Q: The target is a CoA-binding domain protein from the TACK group, and the starting design is a 73-residue minibinder.

Target: MGIEDFMRSDNVVAVVGVSRNPEKWGYKLYKFFKGKYRKVYPINPAVEEIDGDKVYPNLRSLPEVPDVVDIVVPPNVAREIVKEAIEVGVRRIWFQPGSEDEEAIKMCEEAGIETVWGACLMESIIKGPPKMGAFFSPSSG

Starting design: GGKYSQVDPAYLEEYLKMSPADQKRYRRNRRRGNKRMAFYYGLFLKGLEYDEAAEAKYFAKAEKEVAAETAAE

Backbone model:
Amino acid sequence: MGIEDFMRSDNVVAVVGVSRNPEKWGYKLYKFFKGKYRKVYPINPAVEEIDGDKVYPNLRSLPEVPDVVDIVVPPNVAREIVKEAIEVGVRRIWFQPGSEDEEAIKMCEEAGIETVWGACLMESIIKGPPKMGAFFSPSSG
Amino acid sequence: GGKYSQVDPAYLEEYLKMSPADQKRYRRNRRRGNKRMAFYYGLFLKGLEYDEAAEAKYFAKAEKEVAAETAAE
């Protein structure tokens, strides 16, 4: 059990903070993940559709609980996303660089949610699990 | 551009509630992340495999660009 479980191709992944703008990080992550995972749900509370795909306003609106939530929003927003993730039963959260929040990580640890921060998930899929500079908190913290 | 270009409109209101220091840290992290993302996303779009030497060359250039953009802010 480890960081490799976040990268399994059979995961259902939710991306929080997607964007319609092709130049934005949230668009590129969504586009890349769609080809790598069994199912990817884009989440943004102000966007209804991206490239013909339905966008969901929040995690509780999803038709299933995702295996991994990838967070690419400001850290204070990420804290609120974690509260919702706990409510719906998410077990794995990846904070993209800049989205991590000390309180959010603490809440995940207390709820037994596996977390990663300090690394980019797309980069990790392409070049392999990070060897240095990333942080992983296992489910029993 | 400008300093709000790194923040999706959906999250701007919450972003503005953060301290000025935290806002600046977030923007800097997003600029750095965008430069890294461009390399890996470029490999994905072109169907290319990861190349450590190409990565090192790219990021030496990218760090200079991030520093210049941050200084101009």
């Amino acid at each position: 059990m480890g960081i490799e479980d976040f990268m399994r191709s059979d995961n259902v992944v939710a991306v929080v903070g997607v964007s319609r703008n092709p130049e934005k990080w949230g668009y590129k992550l969504y586009k890349f993940f769609k080809g790598k995972y069994r199912k990817v749900y884009p989440i943004n509370p102000a966007v209804e559709e991206i490239d013909g795909d339905k966008v969901y306003p929040n995690l509780r609106s999803l038709p299933e609980v995702p295996d991994v939530v990838d967070i690419v929003v400001p850290p204070n927003v990420a804290r609120e996303i974690v509260k919702e993730a706990i409510e719906v039963g998410v077990r794995r959260i990846w904070f993209q660089p800049g989205s991590e929040d000390e309180e959010a990580i603490k809440m995940c640890e207390e709820a037994g949610i596996e977390t990663v921060w300090g690394a980019c998930l797309m980069e990790s899929i392409i070049k392999g699990p990070p060897k240095m500079g990333a942080f992983f908190s296992p489910s029993s913290g | 551009g400008g300093k709000y270009s790194q923040v999706d409109p959906a999250y701007l209101e919450e972003y503005l509630k953060m301290s000025p220091a935290d806002q600046k840290r977030y923007r800097r992290n997003r600029r750095r992340g965008n430069k890294r993302m461009a390399f890996y996303y470029g490999l994905f779009l072109k169907g290319l495999e990861y190349d450590e030497a190409a990565e090192a060359k790219y990021f030496a250039k990218a760090e200079k660009e991030v520093a210049a953009e941050t200084a101009a802010e």

How does it sit?

A: The binder's opening loop and first helix lie against the target's P45 and P74 to V77. Its second helix runs past the target's W25, K28 and M122 to K127. The structures are computed, and each substitution's effect is inferred from how a prediction rates the interface, with nothing measured.

Q: This design is our first reference, meaning the best so far. What does Y26->F do to a binder tyrosine touching the target's V73, P74, P75 and G98?

A: The prediction hardly moves. F26 keeps all but V73, suggesting the hydroxyl is dispensable.

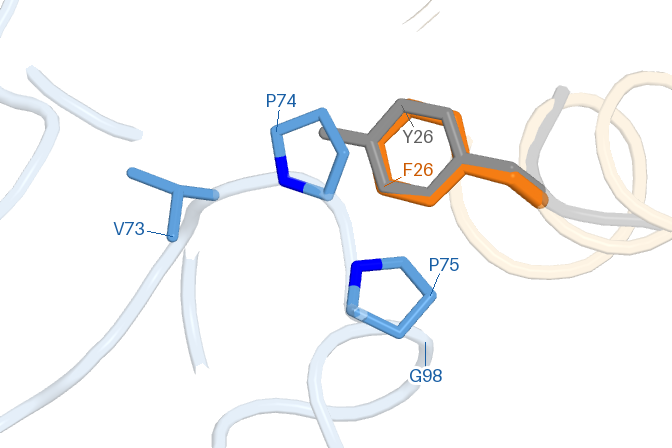
Y26->F beside target V73, P74, P75 and G98, with the old side chain gray, the new one orange and target residues blue. Dashes in these pictures mark polar contacts in a single prediction; the description keeps to bonds found in a majority of the models.

Q: Y40 hydrogen-bonds to the target's E123 and touches I126 and K127, while Y41 meets its K28 and M122. What about Y40->F with Y41->F?

A: The pair comes out level in the prediction. The hydrogen bond goes, but both rings keep their neighbors and F41 adds target K31, so packing probably matters more than the hydroxyls.

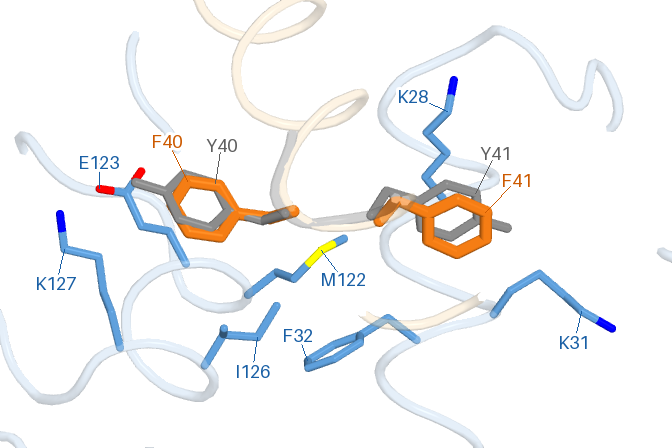
Y40->F and Y41->F near target K28, M122, E123 and K127.

Q: Next come Y11->V and F44->Y. Y11 nestles among the target's G17, P45, V73, P74 and V77, and F44 rests against its K31 and F32.

A: The predicted loss is large. Y44 adds a hydrogen bond to the K31 backbone, but V11 only grazes P74. The binder shifts, losing its bonds to target N44 and N76. Valine is probably too small for the pocket, though the substitutions are not separated.

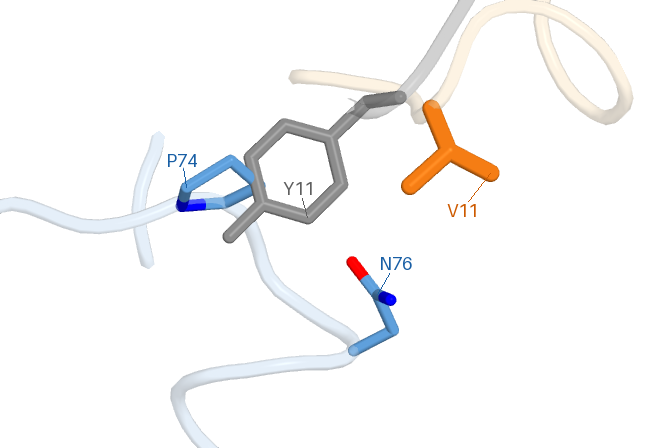
Y11->V near target P74 and N76, with the old binder laid onto the new pose.

Q: And N34->D, where the asparagine just brushes the target's W25?

A: The computed effect is neutral. D34 hydrogen-bonds to W25, apparently to little advantage.

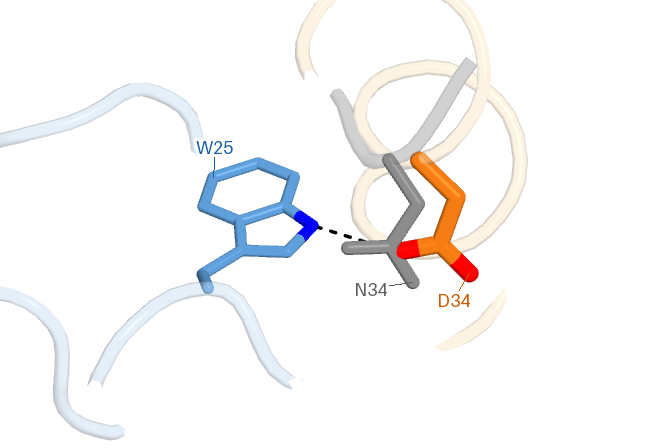
N34->D beside target W25.

Q: L43 has only a glancing contact with the target's I126. How does L43->I fare?

A: It ties with the reference in the prediction. I43 has no lasting target contact, so the position looks peripheral.

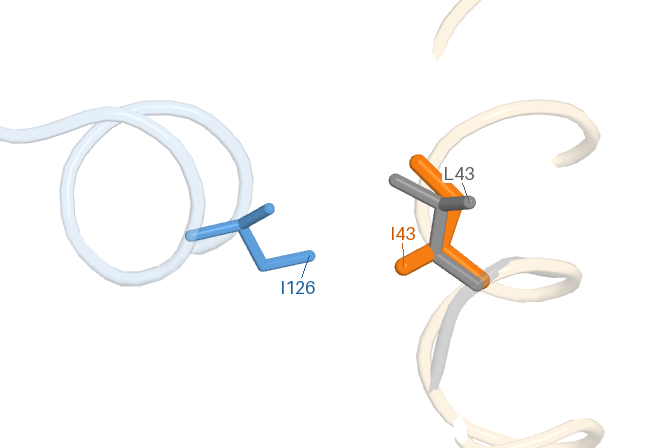
L43->I near target I126.

Q: What happens with G33->Q, at a glycine that scarcely reaches the target's W25?

A: The modelled interface improves, and this becomes the reference. Q33 lies against target W25 and P97, while the binder's N29 and N34 gain hydrogen bonds to the backbones of P97 and W25, respectively. A few contacts elsewhere lapse. Glutamine plausibly fills a gap, and it also suits a helix better than glycine.

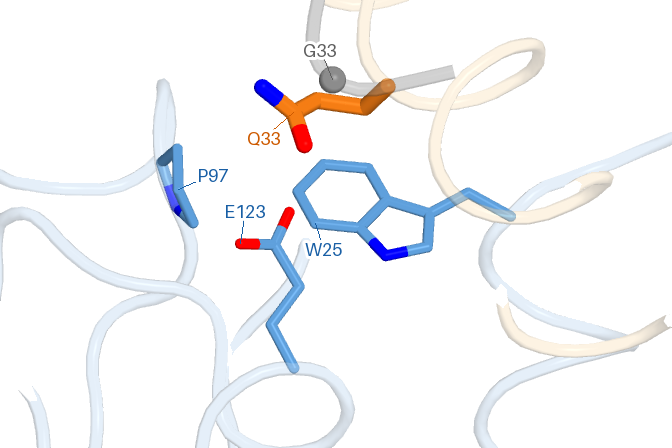
G33->Q with target W25, P97 and E123.

Q: R30 leans on the target's W25, and Y50 on its K127. What of R30->V with Y50->D?

A: The predicted effect is negative. V30 only skims target P97 and G98, D50 makes no steady contact, and the binder's Q33 loses W25. Both new side chains may be too short, and either could be responsible.

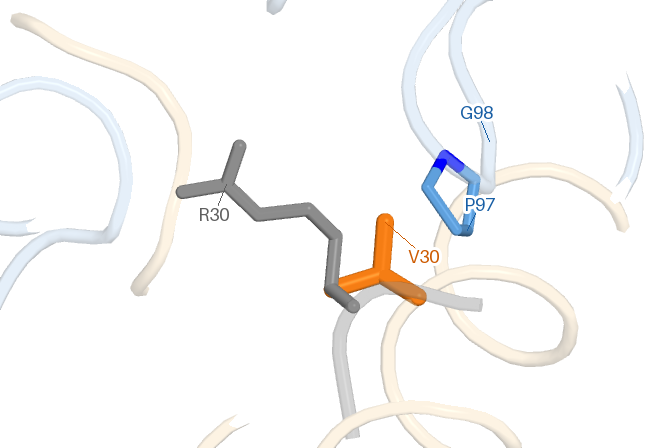
R30->V near target P97 and G98, with the old binder laid onto the new pose.

Q: Y41 now touches the target's K28, K31 and M122. What does Y41->H do?

A: It comes out far behind in the prediction. H41 keeps K28 and M122 and trades K31 for W25, while the backbone bonds made by the binder's N29 and N34 disappear. Since phenylalanine was tolerated, histidine is probably too small or polar for these largely nonpolar side-chain surfaces.

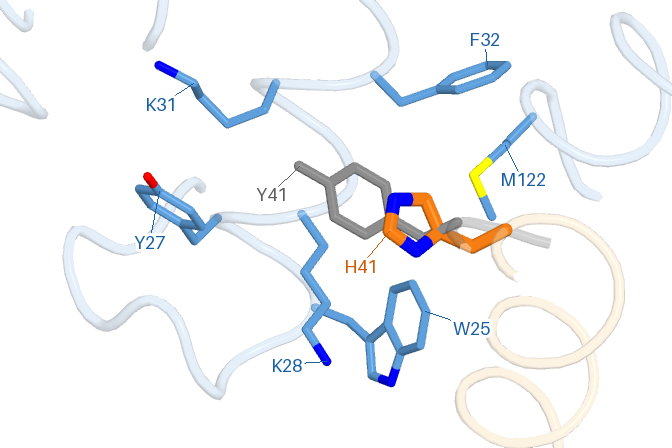
Y41->H among target W25, K28, K31, F32 and M122.

Q: Returning to R30 on the target's W25 and Y50 on its K127, how about R30->E with Y50->F?

A: There is no clear predicted change. E30 hydrogen-bonds to W25, and F50 stays on K127. Keeping those partners may matter more than the charge at position 30.

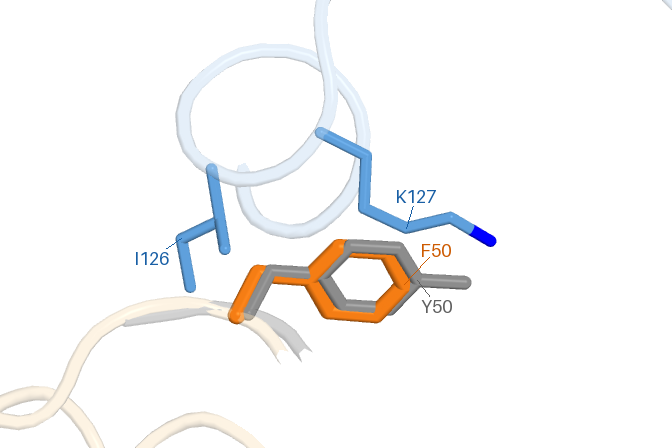
Y50->F beside target I126 and K127.

Q: Now Y11->W with F44->M. Y11 occupies its pocket by the target's P45 and P74, and F44 currently touches its F32 and K36.

A: The modelled interface holds steady. W11 keeps the pocket contacts and adds target N44, while M44 retains only F32. Set beside valine, this suggests the pocket favors a large aromatic ring.

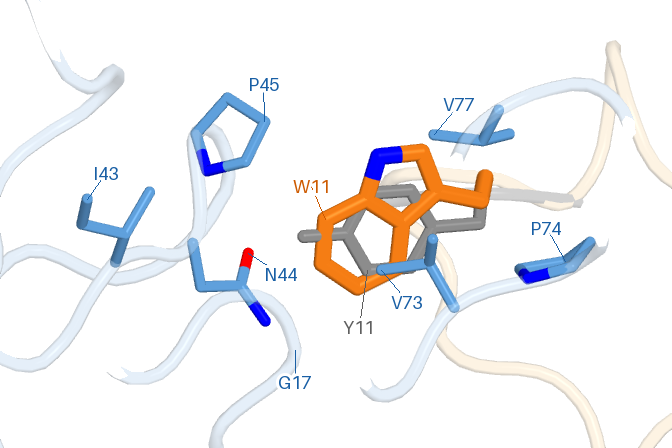
Y11->W among target G17, N44, P45, V73, P74 and V77.

Q: Y26 covers the target's V73 to P75, and Q33 its W25 and P97. What follows from Y26->W with Q33->L?

A: The combination is computed to be unfavorable. Both keep their partners, with W26 adding target G98 and L33 adding C120, but the binder's N29 loses its bond to P97. The extra bulk or lost polarity may disturb the fit, though neither substitution is isolated.

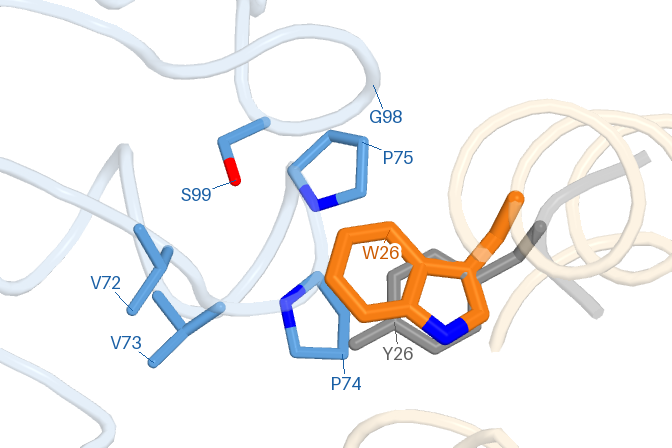
Y26->W beside target V73, P74, P75 and G98.

Q: What about Y41->F alone, against the target's K28, K31 and M122?

A: The predicted effect is negligible. F41 keeps these and adds target F32, supporting the idea that the six-membered ring matters more than its hydroxyl.

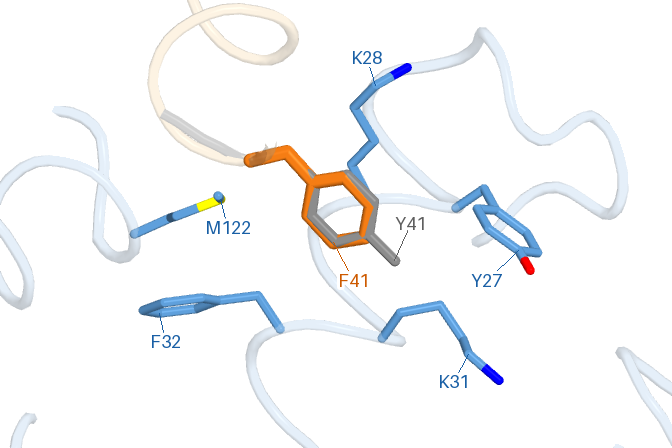
Y41->F among target K28, K31, F32 and M122.

Q: In this reference, N34 touches the target's K24 and bonds to its W25 backbone. What does N34->D do here?

A: Again the prediction is about even. D34 keeps the bond and forms a salt bridge with K24, whose benefit may be offset by the cost of shedding water.

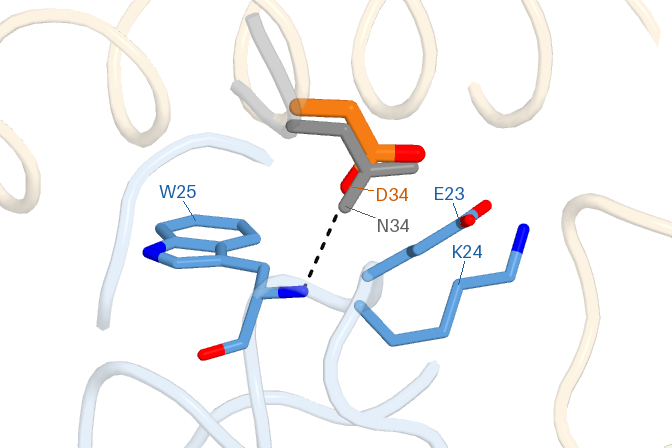
N34->D near target E23, K24 and W25.

Q: Take N34->K with M37->Q. N34 has those same partners, and M37 lies against the target's W25, C120 and M122.

A: The modelled interface deteriorates. K34 has no stable contact, Q37 keeps only W25, and the binder moves, losing its opening loop's bonds to target K24 and N44. Lysine may be repelled by K24, but glutamine could also contribute.

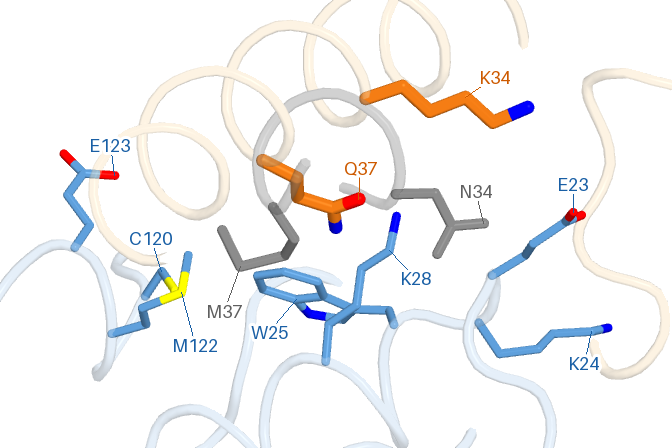
N34->K and M37->Q near target K24, W25, C120 and M122.

Q: D8 hydrogen-bonds to the target's N44, and M37 sits by its W25, C120 and M122. How do D8->E and M37->S fare?

A: They bring a predicted gain and become the reference. The longer E8 bonds to both target S19 and N44. S37 touches W25 and K28, and the binder's Y40 picks up target M122, which its Y41 loses. Extra reach at 8 or less bulk at 37 could explain the gain, so neither gets sole credit.

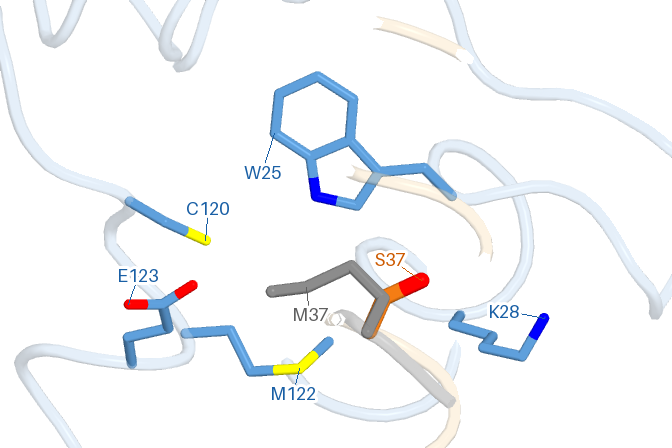
M37->S among target W25, K28, C120 and M122.

Q: Y26 rests on the target's V73 to P75, and Y40 on its M122, E123, I126 and K127. What about Y26->L with Y40->E?

A: The predicted effect is strongly negative. The binder can no longer be placed reliably, so there are no new contacts to interpret. Both rings are gone, and E40 might repel target E123, but the cause remains uncertain.

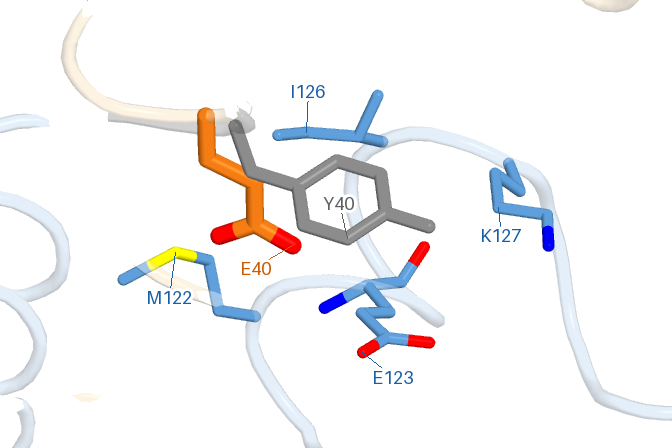
Y40->E near target M122, E123, I126 and K127, with the variant laid onto the earlier design's pose.

Q: Which design is best overall?

A: The one carrying G33->Q, D8->E and M37->S. It comes out far ahead of the start in the prediction, with a confidently modelled interface.

Final design: GGKYSQVEPAYLEEYLKMSPADQKRYRRNRRRQNKRSAFYYGLFLKGLEYDEAAEAKYFAKAEKEVAAETAAE

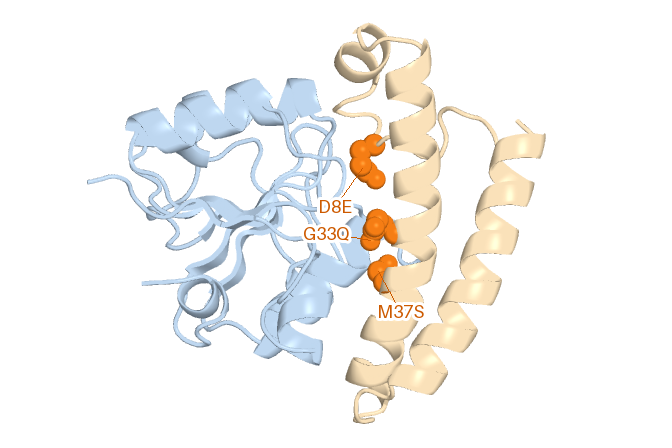
The final complex, with the target pale blue, the binder pale orange and the side chains changed from the start as orange spheres.

Q: What does this target want from a binder?

A: The predictions favor aromatic rings at binder position 11, in the pocket by target P45 and P74, at 26 over target V73 to P75, at 40 by target M122 to K127, and at 41 against target K28 and K31. Tyrosine serves throughout, with tryptophan tolerated at 11 and phenylalanine at the others. They also favor glutamine at 33 against target W25, asparagine or aspartate at 34, and glutamate at 8 paired with serine at 37.

They most clearly disfavor histidine at 41. On the weaker evidence of paired substitutions, they also argue against valine at 11, short side chains at 30 and 50, lysine at 34 with glutamine at 37, tryptophan at 26 with leucine at 33, and removing the rings at 26 and 40 together.